The starting design is a 114-residue nanobody (VHH) directed at a bacterial hydrolase, and the prediction finds no reliable position for it on that target.

Hydrolase sequence, possibly a single domain of the enzyme: MMGKPQLEKIIQIPADTVLLEGSLVLPDRTEGLVAFAHGSGSSRFSPRNNFVARQLNQAGIGTLLLDLLTGLEDTRYETRFDIDLLAARLLQVTYWLQEQPDTRQLMFGYFGASTGAAAALKAAAARATLIRAVVSRGDVLI

Starting nanobody sequence: DVQLQESGGGLVQAGGSLRLSCAASGSLLDYLLTGWWRQAPGKEREFVARISFDGYIRLADSVKGRFTISIDSAENTLALQMNRLKPEDTAVYYCFALNRRLYWGQGTQVTVSS

A model of the two together, with the target as the first chain:
Amino acid sequence: MMGKPQLEKIIQIPADTVLLEGSLVLPDRTEGLVAFAHGSGSSRFSPRNNFVARQLNQAGIGTLLLDLLTGLEDTRYETRFDIDLLAARLLQVTYWLQEQPDTRQLMFGYFGASTGAAAALKAAAARATLIRAVVSRGDVLI
Amino acid sequence: DVQLQESGGGLVQAGGSLRLSCAASGSLLDYLLTGWWRQAPGKEREFVARISFDGYIRLADSVKGRFTISIDSAENTLALQMNRLKPEDTAVYYCFALNRRLYWGQGTQVTVSS
Repeated sequence: MMGKPQLEKIIQIPADTVLLEGSLVLPDRTEGLVAFAHGSGSSRFSPRNNFVARQLNQAGIGTLLLDLLTGLEDTRYETRFDIDLLAARLLQVTYWLQEQPDTRQLMFGYFGASTGAAAALKAAAARATLIRAVVSRGDVLI
Repeated sequence: DVQLQESGGGLVQAGGSLRLSCAASGSLLDYLLTGWWRQAPGKEREFVARISFDGYIRLADSVKGRFTISIDSAENTLALQMNRLKPEDTAVYYCFALNRRLYWGQGTQVTVSS
């Protein structure tokens, strides 16, 4: 089967009472999806995370770059470091992906940076049979 | 899905104590976050306390040092021990549990008289 161009979709993902924004790229015939947990003070627009995501896409791996907090939540210092909230958000996003036609059959993994790495590891530990891999850049936090 | 039922509310004098309990239909240790919010008359719900699946606790600044949250795994109940109660603690207290969705109990009234 021929591959098609990798198209970025901007999506909104419900998590409780908020909508989280994300950039989804699904290479043709992908079997896996990596959701990115950005670090404190960063966003789905992180240049380093976007570079990693493009490398994964070229290797045939789907990616979701998302904001774990709304703009209003991100203005609060203590919320940016609330690792348990961030981990819960990652899992709620993953549950939502399990319900979507385009992603429900994919294997899920996380990529985390800084505080995002801590959140990704906690989320994966909570649901180890759902989250197949966790990769962290810098891996100094956990 | 999940059913949550609060108990232990009531009327207490300032400086007193109450212990709230929340019974859940599933194992509380399977939820990502469990905890308590409260709502005073005419105000929005405000966060009180929560405990994560791996045991980390967060308390609102207004209750630190006075309230303690815990899970009794043998009874499968979430507890909120409230000490040194103040009139401003008067509210309906709601238990919550979070996994795929956010579930709320129906609430229990706590009234603290001066």

All structures and binding effects are computed rather than measured, with each outcome reflecting how a structure prediction model rates the interface. Each trial edits the best design so far, called the reference, and is compared with it. Residues are numbered sequentially along each chain, not by an antibody scheme, and CDR1 to CDR3 are the binder's variable loops.

## Trial 1: positions 32 and 53

Changing Leu32 to Glu in CDR1 and Phe53 to Tyr in CDR2 is predicted to be deleterious. Both edits add polarity, one as a charge and the other as a hydroxyl, but neither design is placed reliably enough for contacts to explain the result.

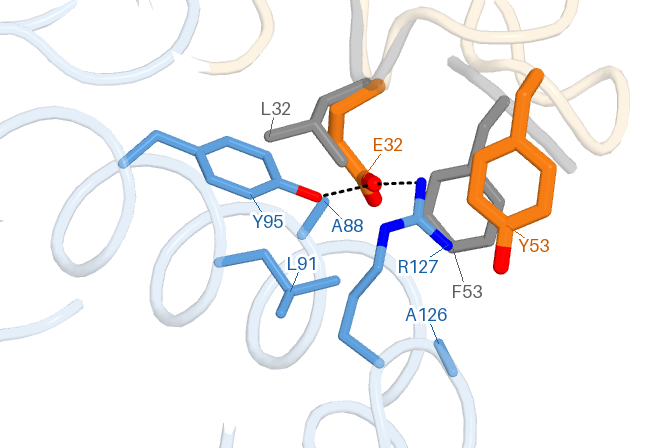
Leu32 to Glu and Phe53 to Tyr (old side chains gray, new orange) with target Leu91, Tyr95 and Ala126 (blue), the old binder superposed on the new pose. Throughout, dashed lines are the polar contacts of just the one model drawn; the discussion ignores those that don't recur across predictions.

## Trial 2: positions 52 and 53

With Ser52 to Thr and Phe53 to Tyr, both in CDR2, predicted affinity decreases. The edits are conservative, adding a methyl and a hydroxyl. The binder's placement remains uncertain, so no structural cause can be assigned.

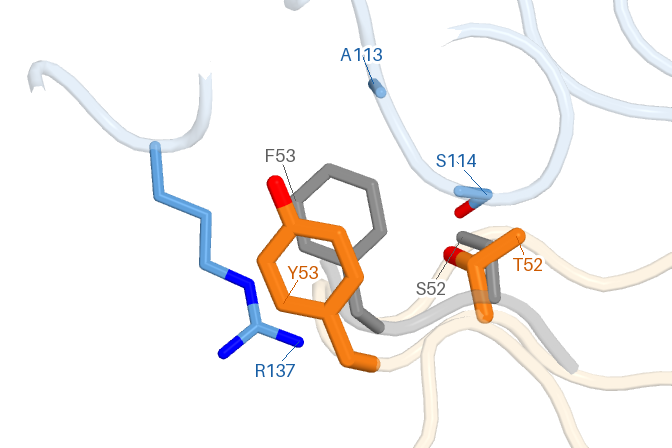
Ser52 to Thr and Phe53 to Tyr with target Ala113, Ser114 and Arg137, the old binder superposed on the new pose.

## Trial 3: positions 52 and 58

The CDR2 edits Ser52 to Gly and Arg58 to Met weaken the modelled interaction. Glycine loosens the backbone and methionine removes a positive charge, but there is no dependable complex in which to judge either effect.

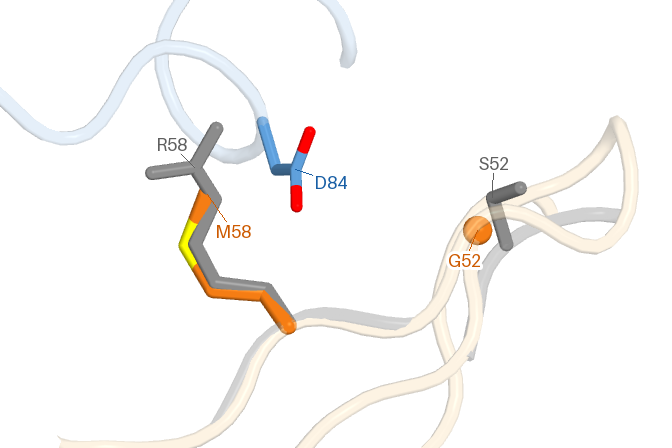
Ser52 to Gly and Arg58 to Met with target Asp84, the old binder overlaid on the new pose.

## Trial 4: positions 52 and 56

After Ser52 to Asn and Tyr56 to Lys, predicted binding is weaker. CDR2 gains an amide and trades an aromatic ring for a flexible cation, still without settling on a site.

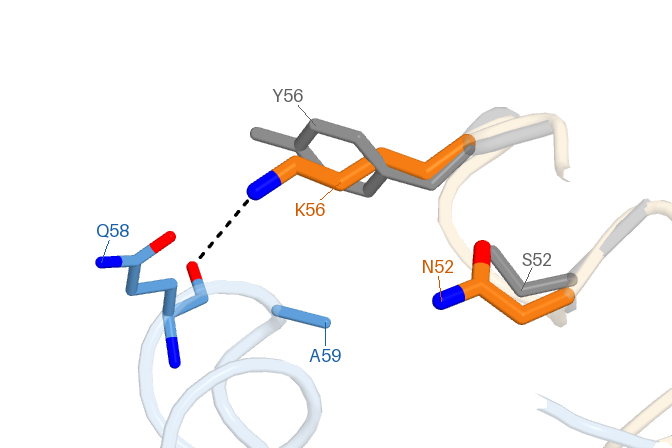
Ser52 to Asn and Tyr56 to Lys with target Gln58 and Ala59, the old binder overlaid on the new pose.

## Trial 5: positions 100 and 102

In CDR3, Arg100 to Ile and Leu102 to Asn lower predicted affinity. A charged position becomes hydrophobic and a hydrophobic one becomes polar. The contacts are too uncertain to say which matters.

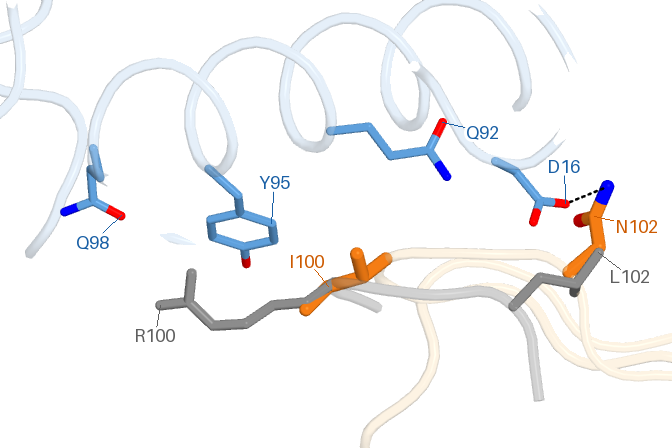
Arg100 to Ile and Leu102 to Asn with target Asp16, Gln92, Tyr95 and Gln98.

## Trial 6: positions 98 and 100

Combining Leu98 to Gln with Arg100 to Val in CDR3 is predicted to be deleterious. As in trial 5, a branched hydrophobic residue replaces the arginine, which hints that Arg100 is useful, although no trustworthy pose supports this. The starting design remains the reference.

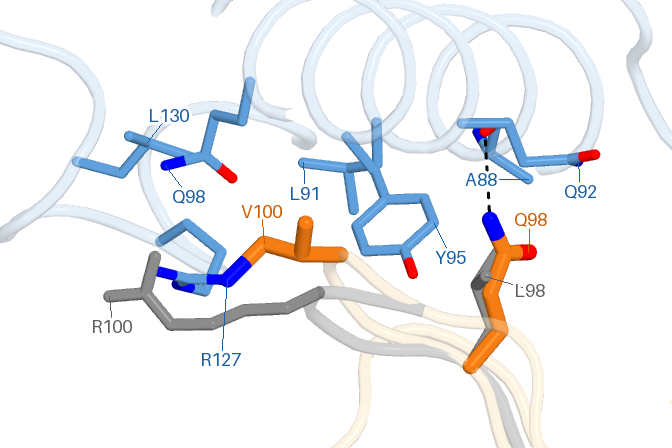
Leu98 to Gln and Arg100 to Val with target Ala88, Gln92 and Tyr95, the old binder superposed on the new pose.

## Trial 7: positions 53 and 99

With Phe53 to Trp in CDR2 and Asn99 to Glu in CDR3, predicted affinity increases. The binder now adopts a defined position on a largely helical surface. Its Trp53 rests against target Ala126, while its Glu99 forms a salt bridge with target Arg127 and both lies against and hydrogen-bonds to target Tyr95.

A broader ring and a complementary charge plausibly anchor two loops at once, though their contributions cannot be separated. Both edits are carried forward.

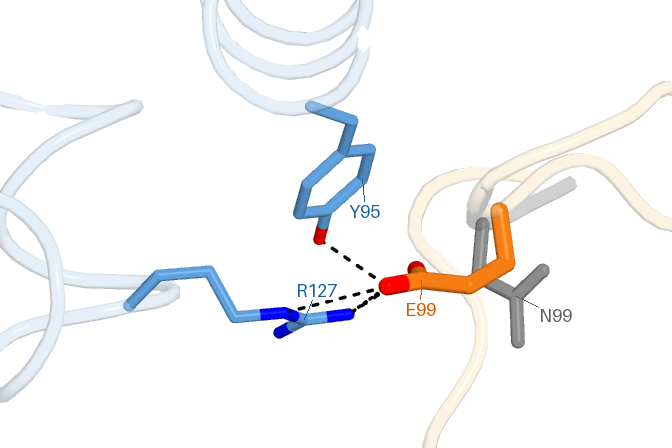
Asn99 to Glu with target Tyr95 and Arg127.

## Trial 8: positions 32 and 101

The edits Leu32 to Phe in CDR1 and Arg101 to His in CDR3 strengthen the modelled interaction. Leu32 contacts target Ala88 and Leu91, whereas Phe32 also reaches Asp84, Ala87 and Ala126. Position 101 only grazes target Gln92 with either side chain, and elsewhere binder Arg50 loses a salt bridge to target Asp84.

The likelier source of the gain is the phenyl ring, which can spread over a patch where small alanines leave room. Both edits enter the reference.

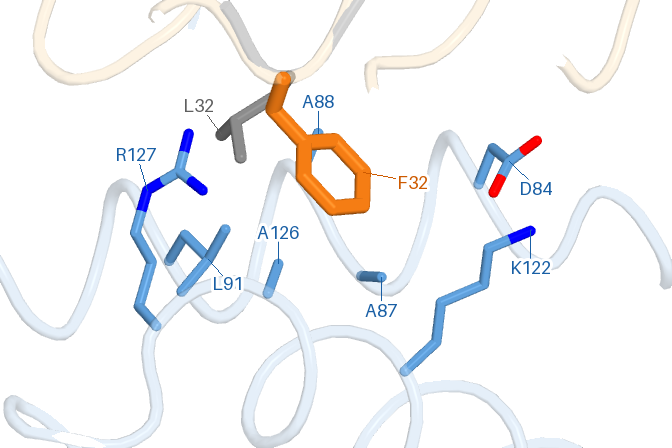
Leu32 to Phe with target Asp84, Ala87, Ala88, Leu91 and Ala126.

## Trial 9: positions 58 and 102

Changing Arg58 to Lys in CDR2 and Leu102 to Thr in CDR3 is predicted to be beneficial. Lys58 keeps the arginine's salt bridge to target Asp82, but gives up its packing there and its bridge to target Glu78. Where Leu102 only brushes target Asp16 and Thr17, Thr102 hydrogen-bonds to Asp16. Binder Leu98 also gains contact with target Ala88, and the backbone of binder Arg100 bonds to target Gln92.

A small hydroxyl-bearing residue may suit the acidic loop and seat CDR3 more closely. Both edits are retained.

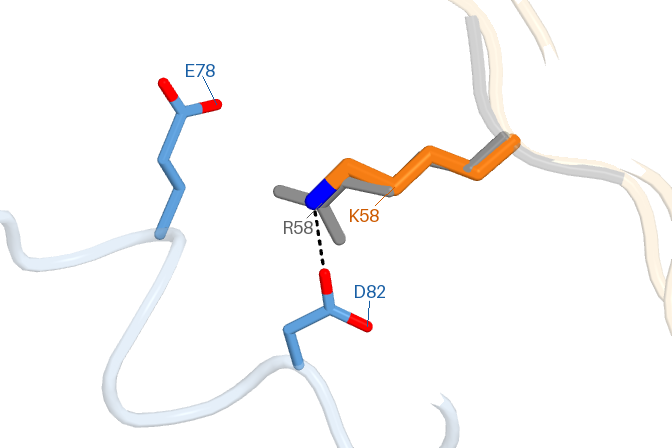
Arg58 to Lys with target Glu78 and Asp82.

## Trial 10: positions 32 and 100

With Phe32 to Arg and Arg100 to Tyr, predicted affinity decreases sharply, and the binder no longer has a reliable placement. In the reference, Phe32 covers the alanine-rich patch and reaches target Lys122. Arg100 hydrogen-bonds to target Gln92, Gln98 and the Tyr95 backbone, and pairs with target Glu99. Putting a charge on a mostly nonpolar patch and disrupting this polar network could each be costly.

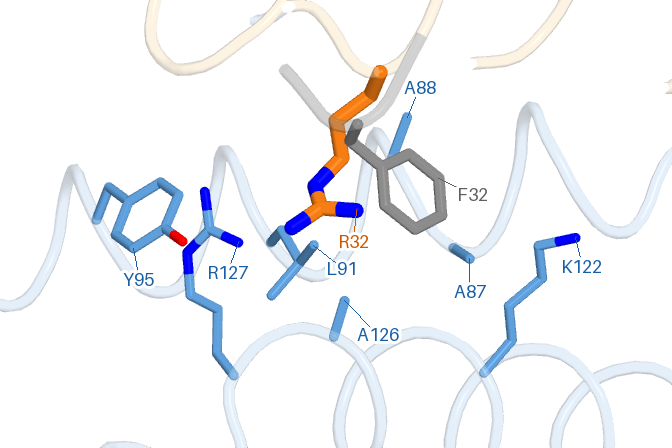
Phe32 to Arg with target Ala87, Ala88, Leu91, Lys122 and Ala126.

## Trial 11: positions 31 and 53

Combining Tyr31 to Met in CDR1 with Trp53 to Tyr in CDR2 is predicted to be neutral. Either residue at position 31 only skims target Arg127. Tyr53 keeps contact with target Ala126 and exchanges Ala125 for Lys122, while binder Phe32 loses contact with target Asp84. Position 31 appears peripheral, and another aromatic ring seems acceptable at 53. The reference is unchanged.

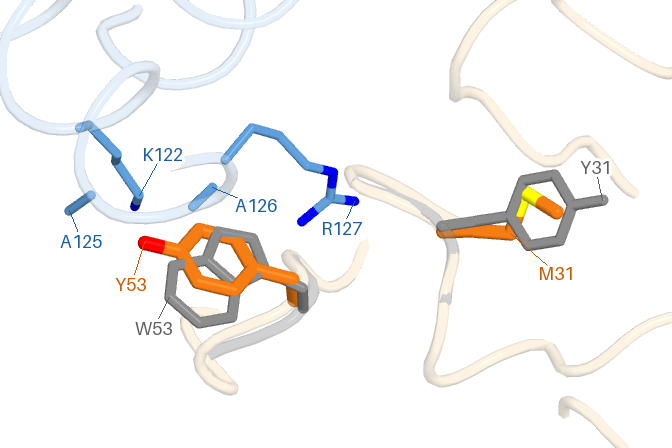
Tyr31 to Met and Trp53 to Tyr with target Lys122, Ala125, Ala126 and Arg127.

## Trial 12: positions 54 and 56

After Asp54 to Gly and Tyr56 to Ile in CDR2, predicted binding is much weaker. Asp54 forms a salt bridge with target Lys122, whereas glycine makes no consistent contact. Position 56 is marginal in both designs. Binder Phe32 also shifts away from target Asp84, Ala87 and Ala126 toward Tyr95 and Arg127, and binder Leu33 picks up target Leu85. The lost bridge may therefore help hold the neighboring CDR1 in register.

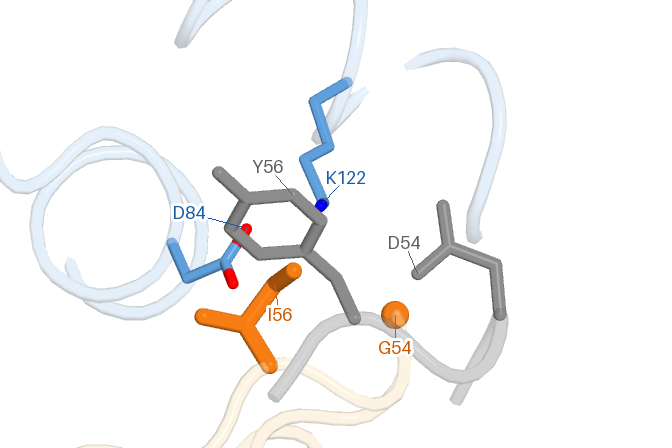
Asp54 to Gly and Tyr56 to Ile with target Asp84 and Lys122.

## Trial 13: positions 30 and 32

The CDR1 edits Asp30 to Ser and Phe32 to Leu weaken the modelled interaction. Position 30 keeps its backbone hydrogen bond to target Arg127, but Leu32 covers only target Ala88 and Leu91. In CDR3, Leu98 loses contact with target Ala88 and Gln92, and Arg100 loses its bond to target Gln98, although Thr102 adds a backbone bond to target Asp16. This mirrors trial 8 and suggests that leucine underfills the patch.

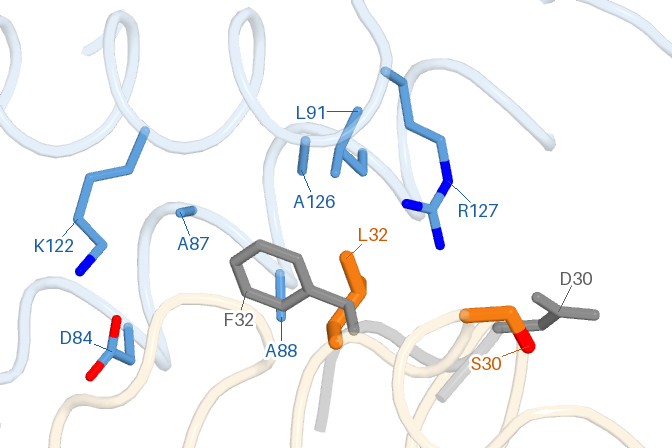
Asp30 to Ser and Phe32 to Leu with target Ala88, Leu91, Ala126 and Arg127.

## Trial 14: positions 50 and 100

Changing Arg50 to Glu in CDR2 and Arg100 to Lys in CDR3 is predicted to be strongly deleterious. The salt bridge from Arg50 to target Asp82 gives way to a carboxylate close to both Asp82 and Asp84, where repulsion is likely. Lys100 retains contact with target Tyr95 and the bridge to target Glu99, but lacks the arginine's hydrogen bonds. Either edit could contribute, and conserving a charge need not conserve a network.

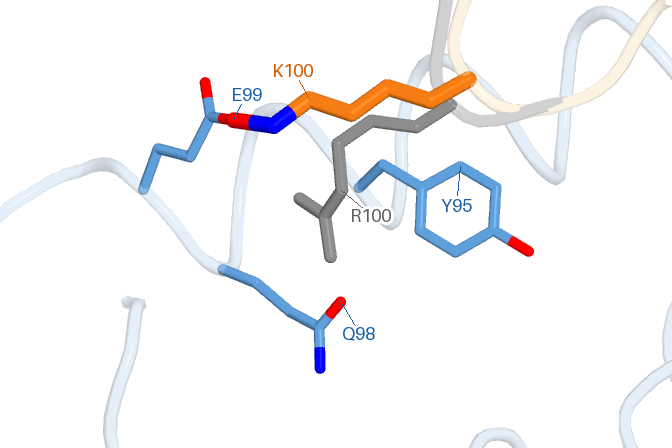
Arg100 to Lys with target Tyr95, Gln98 and Glu99.

## Trial 15: positions 50 and 56

With Arg50 to Asn and Tyr56 to Lys, predicted affinity falls steeply and the binder's position becomes uncertain. Neutral asparagine cannot replace the salt bridge to target Asp82. Tyr56 lightly contacts target Asp84 and Lys122, so a lysine there could meet either charge. Taken with trial 14, the result suggests that a cation at position 50 matters, although neither trial isolates it.

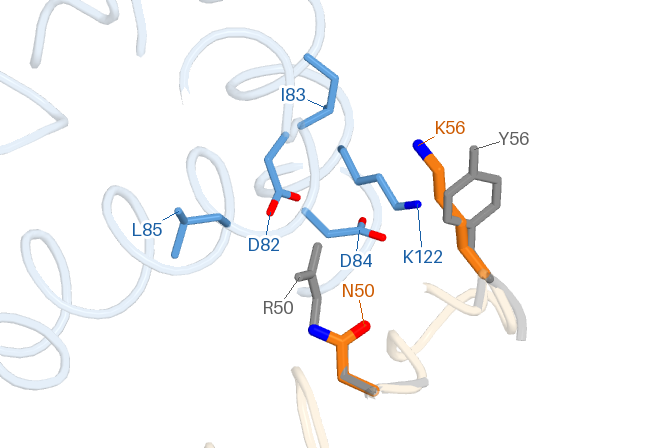
Arg50 to Asn and Tyr56 to Lys with target Asp82, Asp84 and Lys122, the variant superposed on the reference pose.

## Trial 16: positions 32 and 52

The edits Phe32 to Tyr and Ser52 to Arg make the modelled interaction much weaker. Tyr32 keeps the ring's contacts except target Lys122. Ser52 makes only glancing contact with target Asp84 and Lys122, whereas Arg52 forms a salt bridge with the former and brings its positive charge close to the latter.

Binder Arg50 also gains a bridge to Asp84, but binder Asp54, Leu33 and Arg100 lose their links to target Lys122, Asp84 and Gln98, respectively. The bulky arginine may disturb more than its new bridge repays, though the tyrosine hydroxyl could share responsibility.

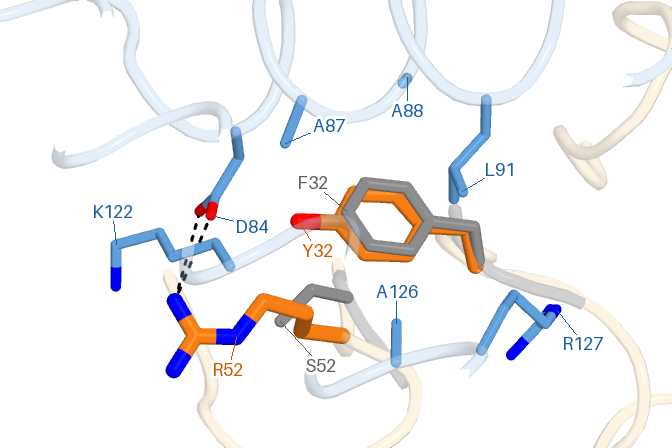
Phe32 to Tyr and Ser52 to Arg with target Asp84, Ala88, Leu91 and Lys122.

## Trial 17: positions 32 and 99

Combining Phe32 to Lys with Glu99 to Phe greatly decreases predicted affinity and leaves no well-defined complex. As in trial 10, a cation replaces the ring that covers the nonpolar patch. Phenylalanine at binder position 99, in turn, cannot reproduce the glutamate's hydrogen bond to target Tyr95 or its salt bridge to target Arg127. Two anchors are probably lost together.

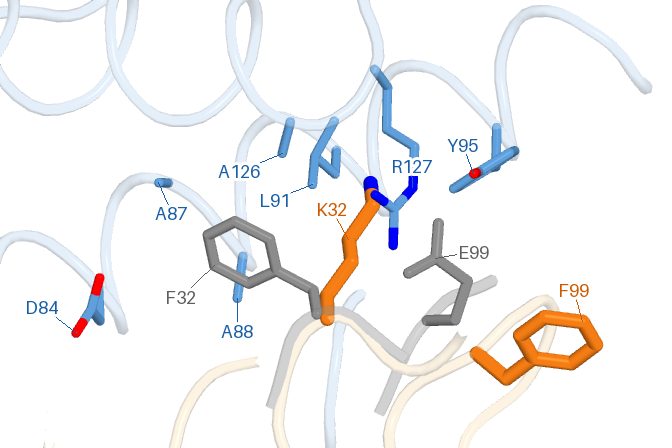
Phe32 to Lys and Glu99 to Phe with target Ala88, Leu91, Tyr95 and Arg127, the variant overlaid on the reference pose.

## Trial 18: positions 30 and 32

After Asp30 to Gly and Phe32 to His, predicted binding is far weaker. Gly30 preserves the backbone bond to target Arg127. His32 hydrogen-bonds to the target backbone at Asp84 and Ala88, but its packing shrinks to Ala87, Ala88 and Leu91, and CDR3 loses the same contacts as in trial 13. The new bonds apparently do not compensate for a smaller, more polar ring, and glycine's flexibility may add to the cost.

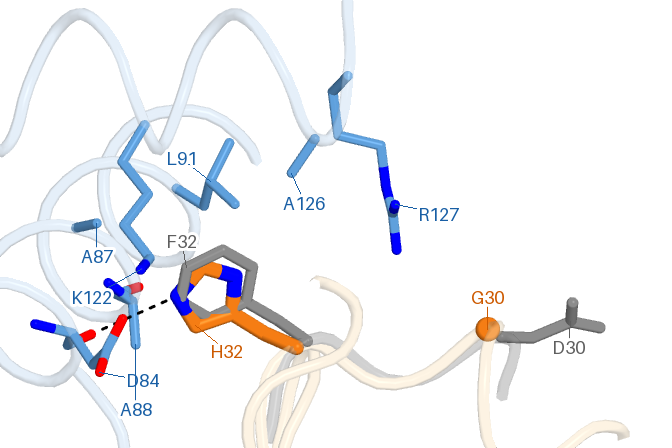
Asp30 to Gly and Phe32 to His with target Asp84, Ala87, Ala88, Leu91 and Arg127.

## The best design and what the predictions favor

The best design is the one from trial 9, carrying Leu32 to Phe, Phe53 to Trp, Arg58 to Lys, Asn99 to Glu, Arg101 to His and Leu102 to Thr. Its predicted binding is far stronger than that of the starting design, and its interface is modelled with moderate confidence.

Final nanobody sequence: DVQLQESGGGLVQAGGSLRLSCAASGSLLDYFLTGWWRQAPGKEREFVARISWDGYIKLADSVKGRFTISIDSAENTLALQMNRLKPEDTAVYYCFALERHTYWGQGTQVTVSS

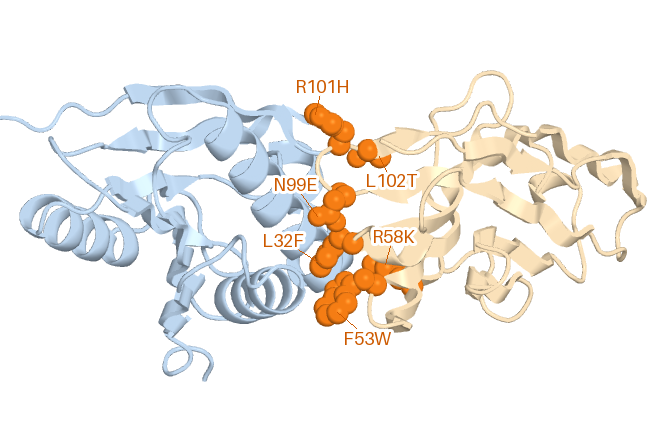
The whole final complex, with the target pale blue, the binder pale orange and side chains that differ from the start as orange spheres.

Because edits come in pairs, preferences at single positions are inferences. The predictions favor phenylalanine at binder position 32, covering target Ala87, Ala88, Leu91 and Ala126, with an aromatic residue at 53 and leucine at 98 packing nearby.

Around this core they favor matched charges: binder Arg50 and Lys58 against target Asp82, binder Asp54 against target Lys122, and binder Glu99 against target Arg127 and the adjacent Tyr95. CDR3 also appears best served by arginine at 100, engaging target Tyr95, Gln98 and Glu99, and by a small hydrogen-bonding residue at 102 facing target Asp16. Binder position 30 contacts through its backbone, while 31 and 101 are peripheral. The binder's framework Asp61 lies near target Glu78, a possible repulsion that remains untested.

The predictions disfavor smaller, polar or charged residues at binder position 32, an acid at 50, a bulky cation at 52, and removal of the salt bridges made by positions 50, 54, 99 and 100.